# Questions at the Bedside of an Interface: An Antibody Fv on NapD

Target, NapD: MNISGVVVHTLPENAAALQEQIAALAGVEVHATQDDGRMVITIEDTPEIGPAETLMQVQNLPGVLSAAMIYNYCDE
Starting binder, heavy-chain then light-chain: VH: QVQLVESGPALVKPTQTLTLTCSFSGFSLDDGGIDVSWIRQPPGKALEWLALILDDDFKSYSSSLKTRLTISKDTSKSQVVLTMTNMDPVDTATYYCARMTQEGEYYPKVADLWGRGTLVTVSS VL: QPVLTQPPSASGTPGQRVTISCSGSSSKYRRIGVSWYQQVPGTAPKLLIYGNSHTESGVPDRFSGSKSATSASLAISGLQSEDEADYYCAALVIFDGISYVFGGGTKLTVL

The two are predicted to dock like this:
């Protein structure tokens, strides 16, 4: 099972709406937010897709400026 | 190669604000910026992480000290700055800055390069 | 705040194998990679091990790391007098933000 830690950067005016969209994705949990539109999330495997595909979905949401992995860990 | 150097050493009176800079150089254009942590160590005691700033300006602080700490970047000077308010004699320590790097493609960021450290003394 | 616990001291004689344990107080440690640092007195810490078991470039292969479900360990085989130092485990933890947590340190004495 894989888990990735990711920092997502959005425009501050979009942050609340994007946080809701991001948290609704399977395998995603939002752990912290900042006033400048940054948030820390984790992405885990789901039965349907892995963290890389989920990260791509996050990166492609309109209003997401960047999504950068800060770690990736495979639970063996 | 990347080098990190802390400002100081410093002598600070109780209640004063400490300001430390970490100066860095020698990184490649492909690396972009740098992720940095501050860590302190009181004489004869354990390492204590204080704060982190990522290249994209994400900031995080030790929960026990967060009301006293501010971390920032000055990219024009290639510096990271730590400010700690309301200093007390128990804050006497060697303060380090360190590069935080993701080793390999899969592993959490680690402090793979440390400055030499700077002594901060808080005297009554 | 997450806590990493190490024994305060360890000792061995030259040529022996010594292990130093590191355990976390939270279930969140099950899913993170532990790192290990060596600090010779009067110097800055030096990274030895990352991702539980991967040796940093330039570190002798007698240093190794492992992880079980409940703890991480640093092992030093073929102990040498120059290995006398303080050893810290650490972890980057996503816990109400991003935190980097150090263990309390283990003073290794080479007899």
């Amino acid at each position: 099972m894989n888990i990735s830690g990711v920092v997502v950067h959005t425009l501050p005016e979009n942050a609340a709406a994007l946080q809701e969209q991001i948290a609704a994705l399977a395998g995603v949990e939002v752990h912290a937010t900042q006033d400048d539109g940054r948030m820390v999330i984790t992405i885990e495997d789901t039965p349907e897709i892995g963290p890389a595909e989920t990260l791509m979905q996050v990166q492609n949401l309109p209003g997401v400026l960047s999504a950068a992995m800060i770690y990736n860990y495979c639970d063996e | 190669q990347v080098q990190l150097v802390e400002s100081g050493p410093a002598l600070v009176k109780p209640t004063q604000t400490l300001t430390l800079t970490c100066s860095f150089s020698g990184f490649s254009l492909d690396d972009g910026g740098i992720d940095v942590s501050w860590i302190r160590q009181p004489p004869g005691k354990a390492l204590e992480w204080l704060a982190l700033i990522l290249d994209d300006d994400f900031k995080s602080y030790s929960s026990s000290l967060k009301t006293r700490l501010t971390i920032s970047k000055d990219t024009s000077k290639s510096q990271v700055v730590l400010t700690m308010t309301n200093m007390d004699p128990v804050d006497t320590a060697t303060y380090y800055c360190a590069r935080m790097t993701q080793e390999g493609e899969y592993y959490p960021k680690v402090a793979d390069l440390w400055g030499r450290g700077t002594l901060v003394t808080v005297s009554s | 705040q997450p806590v990493l616990t190490q024994p305060p001291s360890a000792s061995g004689t030259p040529g022996q194998r010594v292990t130093i344990s590191c355990s976390g107080s939270s279930s969140k440690y099950r899913r993170i990679g532990v790192s290990w640092y060596q600090q010779v007195p009067g110097t800055a810490p030096k990274l030895l091990i990352y991702g539980n078991s991967h040796t940093e470039s330039g570190v002798p292969d007698r240093f190794s790391g492992s992880k079980s479900a409940t703890s991480a360990s640093l092992a030093i085989s073929g102990l040498q007098s120059e290995d006398e130092a303080d050893y810290y485990c650490a972890a980057l933890v996503i816990f109400d933000g991003i935190s980097y947590v150090f263990g309390g340190g283990t003073k290794l004495t080479v007899l």

Our target is the bacterial chaperone NapD, which helps in the maturation of the periplasmic nitrate reductase. The binder is an antibody Fv, and each chain is numbered sequentially from its first residue. Everything here, structures and binding outcomes alike, is computed from predicted interfaces; nothing has been measured.

The site is mostly strand. It offers greasy and aromatic surface (I3, V7, V40, I70, Y71, Y73), with charge at R38, E44 and D36. In the starting model, heavy-chain F58 lies against V7, Q34, R38 and V40, while light-chain L92, I94 and I98 cover the region around Y71, V40 and I70. Each trial changes the current lead, and a change is carried forward only if predicted binding improves.

## Trial 1: Heavy-chain positions 57 and 106

Q: We change D to P at position 57 in heavy-chain CDR-H2, and Y to V at position 106 in CDR-H3. D57 sits near target D36, like charge facing like. Y106 pairs backbone to backbone with N72. True or false: the two changes make a weaker binder?

A: False; predicted binding barely shifts, and the current lead stays. P57 only grazes R38, and V106 lightly touches N72 and Y73 without the backbone bond. Heavy-chain D56 gains a salt bridge with R38. Perhaps relief from the like charge offsets the lost hydrogen bond.

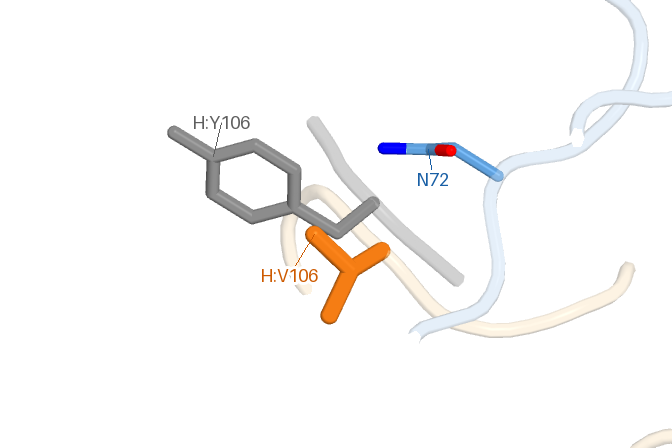
Heavy-chain Y106V near target N72, with the old side chain gray, the new one orange and the target blue. Throughout, dashed lines are the polar contacts of just the one model drawn; the description keeps to bonds found in a majority of the models.

## Trial 2: Heavy-chain 109 and light-chain 94

Q: We change K to L at heavy-chain position 109 (CDR-H3), and I to V at light-chain position 94 (CDR-L3). K109 lies against I70; I94 lies against H31, V40, T42 and Y71. Keep or toss, binding-wise?

A: Keep; predicted binding improves, and this pair becomes the current lead. L109 touches I70 only lightly, and V94 now rests on Y71 alone, so contacts don't explain the gain. One inference is that an uncharged side chain suits greasy I70 better than lysine. The pair came together, so neither change earns sole credit.

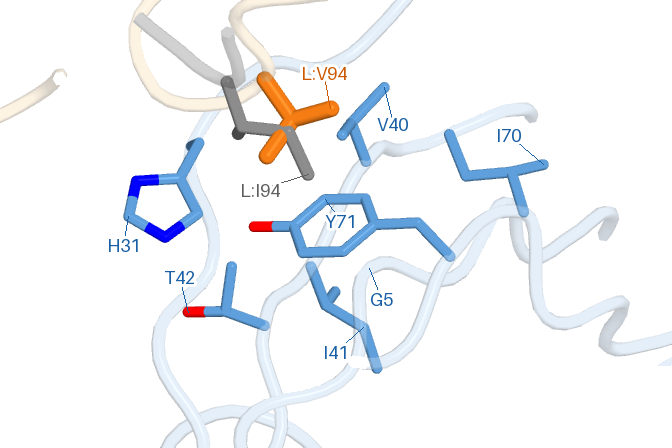
Light-chain I94V, with target residues G5, H31, V40, I41, T42, I70 and Y71.

## Trial 3: Light-chain positions 97 and 98

Q: Further along CDR-L3, we change G to Y at position 97 and I to T at position 98. G97 makes light contact with H31, A32 and V40, while I98 packs against V40 and I70. Are these changes harmful or helpful to the complex?

A: Harmful, and by a large margin in the prediction. The model no longer places the binder with confidence, so there are no new contacts to read. Likely, a bulky ring replaces a residue with no side chain while a polar threonine replaces grease on grease. The current lead stays.

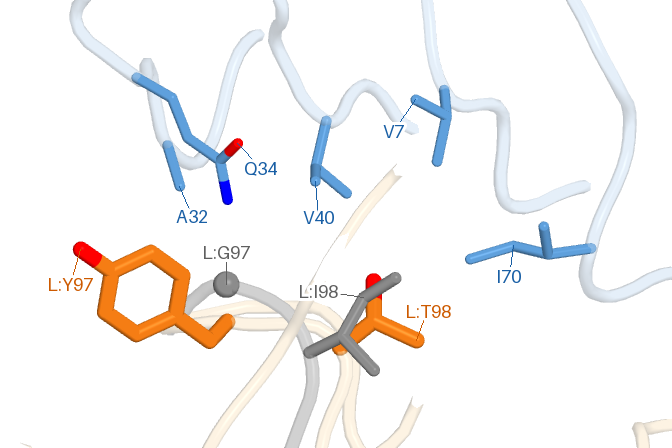
Light-chain I98T and G97Y, with target residues V7, A32, Q34, V40 and I70.

## Trial 4: Light-chain position 32

Q: One change, alone: I to L at light-chain position 32, in CDR-L1. I32 lightly touches Y71 and Y73. Does it improve binding to the target?

A: No, it's predicted to be roughly neutral, and the current lead stays. L32 touches the same two tyrosines just as lightly. Nearby, light-chain N52 gains a hydrogen bond to Y73 while light-chain R31 stops packing there. The near tie is unsurprising, since the two side chains match in size and greasiness.

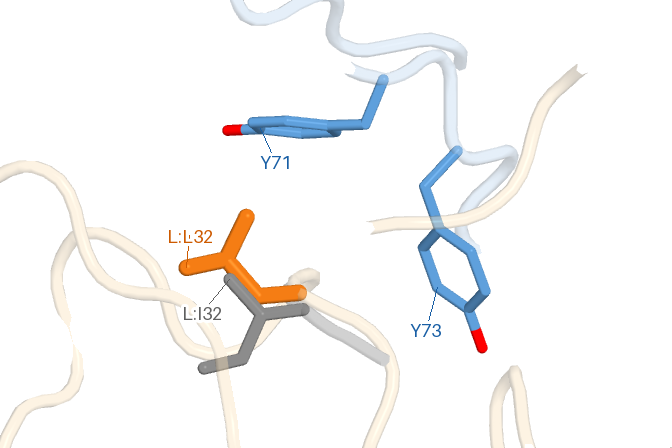
Light-chain I32L beside target Y71 and Y73.

## Trial 5: Heavy-chain 108 and light-chain 32

Q: We change P to G at heavy-chain position 108 (CDR-H3), together with I to L at light-chain position 32. P108 packs on Y71; I32 lightly touches Y71 and Y73. I'd be much obliged if you could tell me whether the pair improves affinity.

A: Yes, predicted affinity improves, and the pair enters the current lead. G108 only brushes I70 and Y71, and L32 touches what I32 did. The backbone bond to N72 passes from heavy-chain Y106 to Y107, and light-chain R31 and F95 gain backbone bonds to Y71 and H31. Since I32L alone is neutral in trial 4, suspicion falls on glycine, perhaps through a freer backbone, though the two may work jointly.

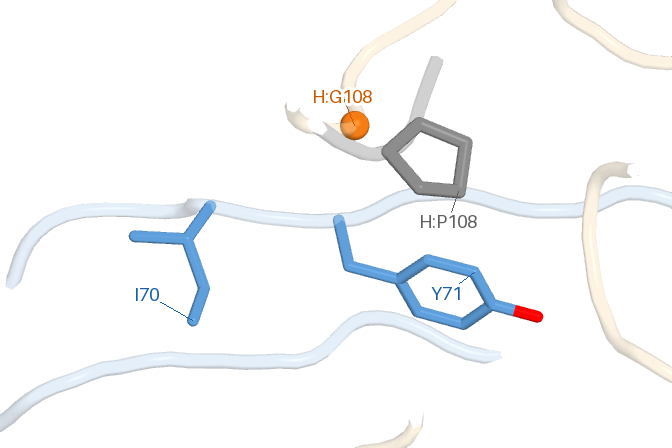
Heavy-chain P108G beside target I70 and Y71.

## Trial 6: Light-chain positions 32 and 97

Q: We change L to M at light-chain position 32 and G to Y at position 97. L32 lightly touches Y71 and Y73; G97 lightly touches H31 and A32. Tighter or looser binding?

A: Looser, by prediction, so the current lead stays. M32 keeps the same light touches, and Y97 actually packs on A32. More contact, then, does not bring better predicted binding. The contacts don't say why, and the two changes can't be separated.

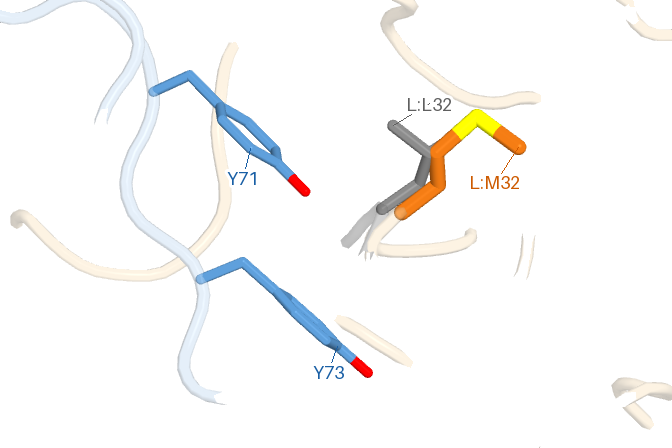
Light-chain L32M beside target Y71 and Y73.

## Trial 7: Light-chain positions 31 and 32

Q: In CDR-L1, we change R to S at position 31 and L to V at position 32. R31 packs on I3 and Y73, forms a salt bridge with E44 and makes a backbone hydrogen bond to Y71. L32 lightly touches Y71 and Y73. True or false: the binder becomes weaker?

A: True; it becomes much weaker in the prediction, and the current lead stays. S31 holds no steady target contact, though V32 packs on Y71. Heavy-chain Y107 and light-chain F95 also lose their backbone bonds to N72 and H31. Serine cannot replace arginine's charge opposite E44, a plausible part of the loss.

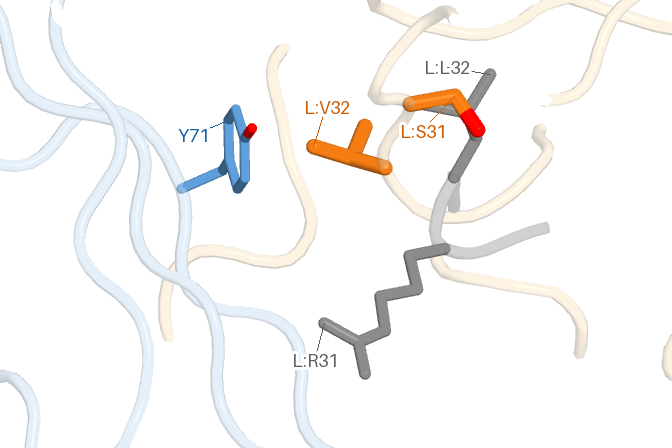
Light-chain R31S and L32V near target Y71, with the old binder laid onto the new pose.

## Trial 8: Heavy-chain positions 57 and 58

Q: In CDR-H2, we change D to M at position 57 and F to N at position 58. D57 lightly touches R38; F58 packs on V7, Q34, R38 and V40. Keep or toss, binding-wise?

A: Toss; predicted binding worsens greatly, and the model can't settle on a trustworthy placement. The likely reason is that small, polar asparagine cannot fill in for an aromatic ring against V7 and V40. D57M came along, so its share is unknown. The current lead stays.

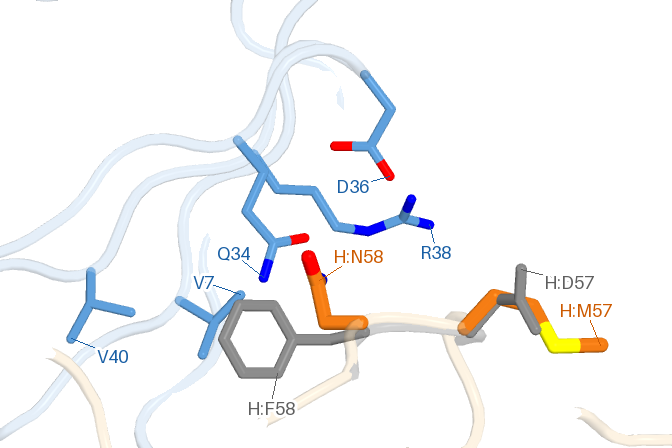
Heavy-chain F58N and D57M, the variant laid onto the earlier pose, with target residues V7, Q34, D36, R38 and V40.

## Trial 9: Heavy-chain 58 and light-chain 31

Q: We change F to Y at heavy-chain position 58 and R to I at light-chain position 31. F58 packs on V7, Q34, R38 and V40. R31 packs on I3 and Y73, bridges to E44 and bonds through its backbone to Y71. Harmful or helpful to the complex?

A: Harmful, with a large predicted loss; the current lead stays. Y58 still packs on V7, Q34 and V40, but I31 has no steady contact. Light-chain R30 takes over the salt bridge with E44 and packs on I3, yet that doesn't rescue the pair. Heavy-chain D57 again sits near D36. Which change does the damage is left open.

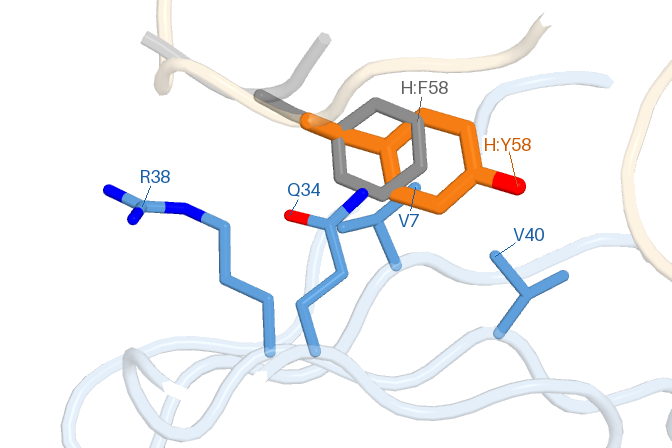
Heavy-chain F58Y, with target residues V7, Q34, R38 and V40.

## Trial 10: Light-chain positions 52 and 94

Q: We change N to S at light-chain position 52 (CDR-L2) and V to N at position 94 (CDR-L3). N52 lightly touches Y73; V94 packs on Y71. Does the pair improve binding to the target?

A: No, it makes predicted binding much worse, and the current lead stays. S52 loses steady contact. N94 packs on H31 and T42 and hydrogen-bonds to Y71, but light-chain R31 and F95 lose their backbone bonds to Y71 and H31. A polar side chain probably suits this greasy patch poorly, despite its new bond.

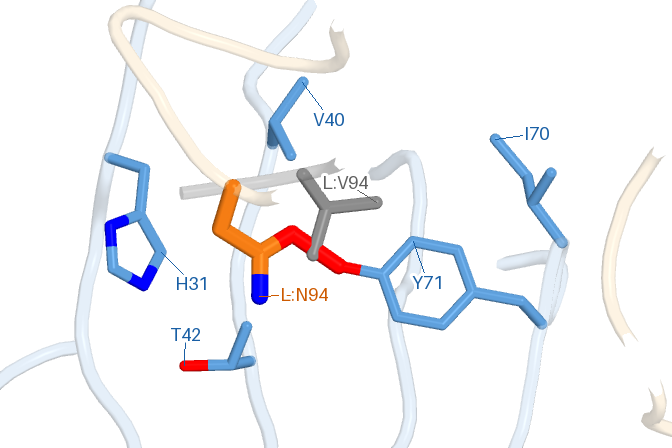
Light-chain V94N, with target residues H31, V40, T42, I70 and Y71.

## Trial 11: Heavy-chain position 56

Q: A single change in CDR-H2: D to Q at heavy-chain position 56. D56 makes a backbone hydrogen bond to R38. I'd be much obliged if you could tell me whether it improves affinity.

A: Yes, predicted affinity improves, and Q56 joins the current lead. The backbone bond to R38 survives, and the side chain now packs on V7 and A68. The longer, uncharged glutamine plausibly suits those greasy neighbors better than aspartate. Light-chain R31 stops packing on Y73, evidently a tolerable cost.

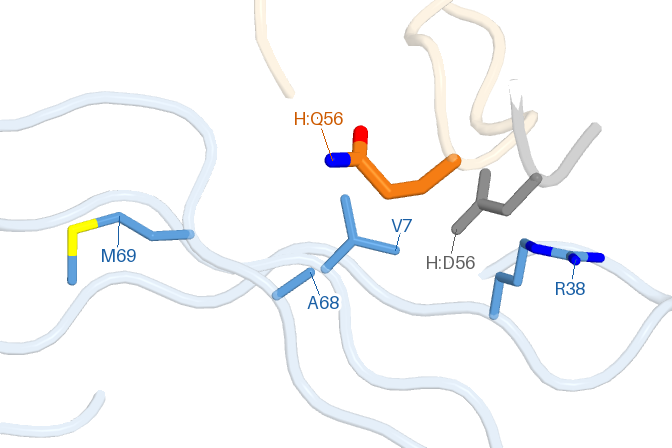
Heavy-chain D56Q, with target residues V7, R38, A68 and M69.

## Trial 12: Light-chain positions 92 and 96

Q: In CDR-L3, we change L to R at position 92 and D to T at position 96. L92 packs on Y71; D96 lightly touches H31 and A32. Tighter or looser binding?

A: Looser, by a wide predicted margin, with no dependable placement of the binder. A charged arginine in leucine's greasy spot is the likelier culprit, but D96T is not tested apart from it. The current lead stays.

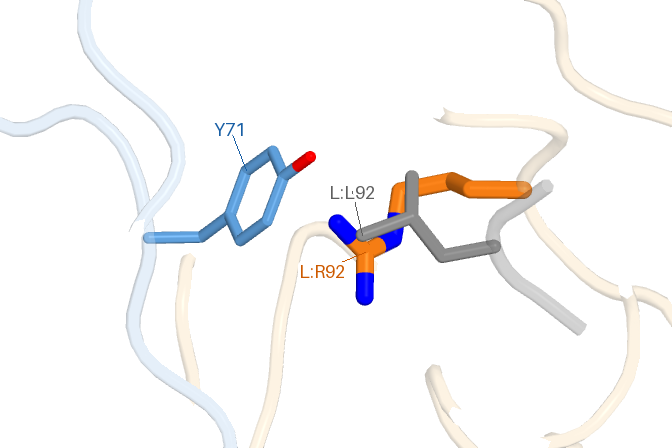
Light-chain L92R beside target Y71.

## Trial 13: Light-chain position 31

Q: We change R to S at light-chain position 31, this time alone. In the current lead, R31 makes no steady target contact. True or false: the binder becomes weaker?

A: True; it becomes much weaker in the prediction, and the current lead stays. S31 even gains a light touch on Y73, so the listed contacts don't explain the loss. Because nothing else changes, the predicted penalty belongs to this substitution.

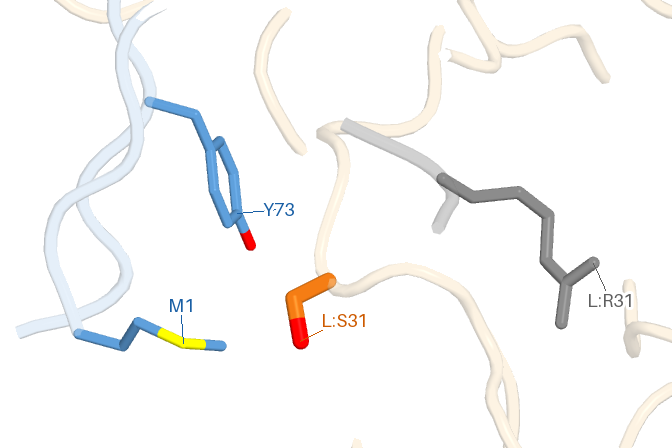
Light-chain R31S near target M1 and Y73, with the old binder laid onto the new pose.

## Trial 14: Heavy-chain 35 and light-chain 95

Q: We change D to N at heavy-chain position 35 (CDR-H1) and F to G at light-chain position 95 (CDR-L3). D35 has no steady target contact; F95 lightly touches H31. Keep or toss, binding-wise?

A: Keep; predicted binding improves, and both changes enter the current lead. N35 still has no steady contact, while G95 makes a backbone hydrogen bond to H31. Heavy-chain D57 now packs on R38 and F58 on T33, though Y106 stops packing on N72. The new backbone bond may help, but the credit stays shared.

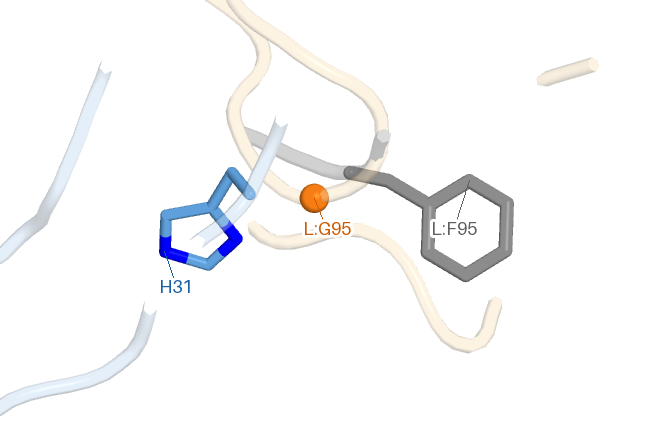
Light-chain F95G beside target H31.

## Trial 15: Heavy-chain 104 and light-chain 34

Q: We change G to E at heavy-chain position 104 (CDR-H3) and V to I at light-chain position 34 (CDR-L1). Neither old residue has a steady target contact. Harmful or helpful to the complex?

A: Harmful, with a large predicted loss; the current lead stays. Neither new residue reaches the target steadily either. Instead, heavy-chain D57 loses its backbone bond to Q34, and F58 stops packing on A32 and T33. The effect is indirect, and the contacts don't reveal its cause.

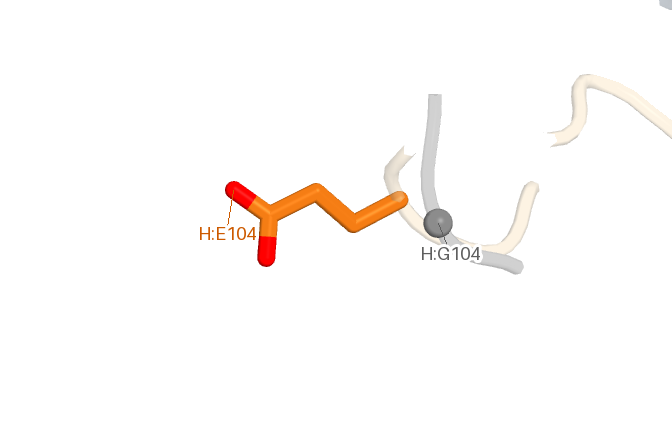
Heavy-chain G104E, with the old binder laid onto the new pose and no target residue close enough to be drawn.

## Trial 16: Heavy-chain 107 and light-chain 94

Q: We change Y to W at heavy-chain position 107 (CDR-H3) and V to G at light-chain position 94 (CDR-L3). Y107 pairs backbone to backbone with N72; V94 packs on Y71. Does the pair improve binding to the target?

A: No, it makes predicted binding much worse, and the current lead stays. W107 keeps the backbone bond, but G94 has no steady contact. Heavy-chain Q56 and D57 also stop packing on A68 and R38. Losing valine's greasy side chain beside Y71 is a likely contributor, though tryptophan is not cleared.

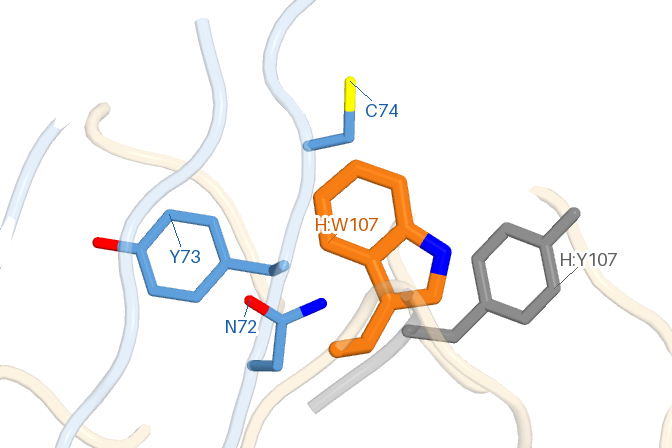
Heavy-chain Y107W, with target residues N72, Y73 and C74.

## What this target wants from a binder

The overall best is the lead set in trial 14, predicted to bind far better than the starting design.

Final binder, heavy-chain then light-chain: VH: QVQLVESGPALVKPTQTLTLTCSFSGFSLDDGGINVSWIRQPPGKALEWLALILDQDFKSYSSSLKTRLTISKDTSKSQVVLTMTNMDPVDTATYYCARMTQEGEYYGLVADLWGRGTLVTVSS VL: QPVLTQPPSASGTPGQRVTISCSGSSSKYRRLGVSWYQQVPGTAPKLLIYGNSHTESGVPDRFSGSKSATSASLAISGLQSEDEADYYCAALVVGDGISYVFGGGTKLTVL

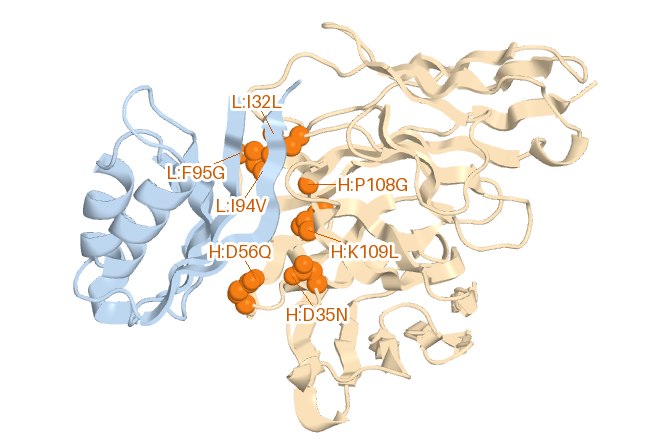
The whole final complex, target pale blue and binder pale orange, with side chains that differ from the start as orange spheres.

On the heavy-chain side, the predictions favor an aromatic F58 across V7, V40 and their neighbors. Asparagine fails there alongside D57M; tyrosine is unresolved, because it is tested only with a change at light-chain R31. Glutamine at 56 is the clearest gain, since it is tried alone. In CDR-H3, backbone bonds to N72 and C74 anchor the model, and the gains there include G108 and L109, each found in a pair.

On the light-chain side, the predictions favor keeping R31: serine alone costs dearly, even where arginine shows no steady contact. Position 32 accepts isoleucine or leucine equally, while methionine and valine appear only in losing pairs. Around Y71, greasy side chains suit L92, V94 and I98; the polar, charged or missing side chains tried there all lose, though always in company. Keep glycine at 97, since tyrosine sits in two losing pairs. Glycine at 95 comes with a gain shared with heavy-chain N35.

Finally, be wary of changes that seem remote from the target, such as those at heavy-chain 104 and light-chain 34, and don't count contacts as proof: several losing variants gain some.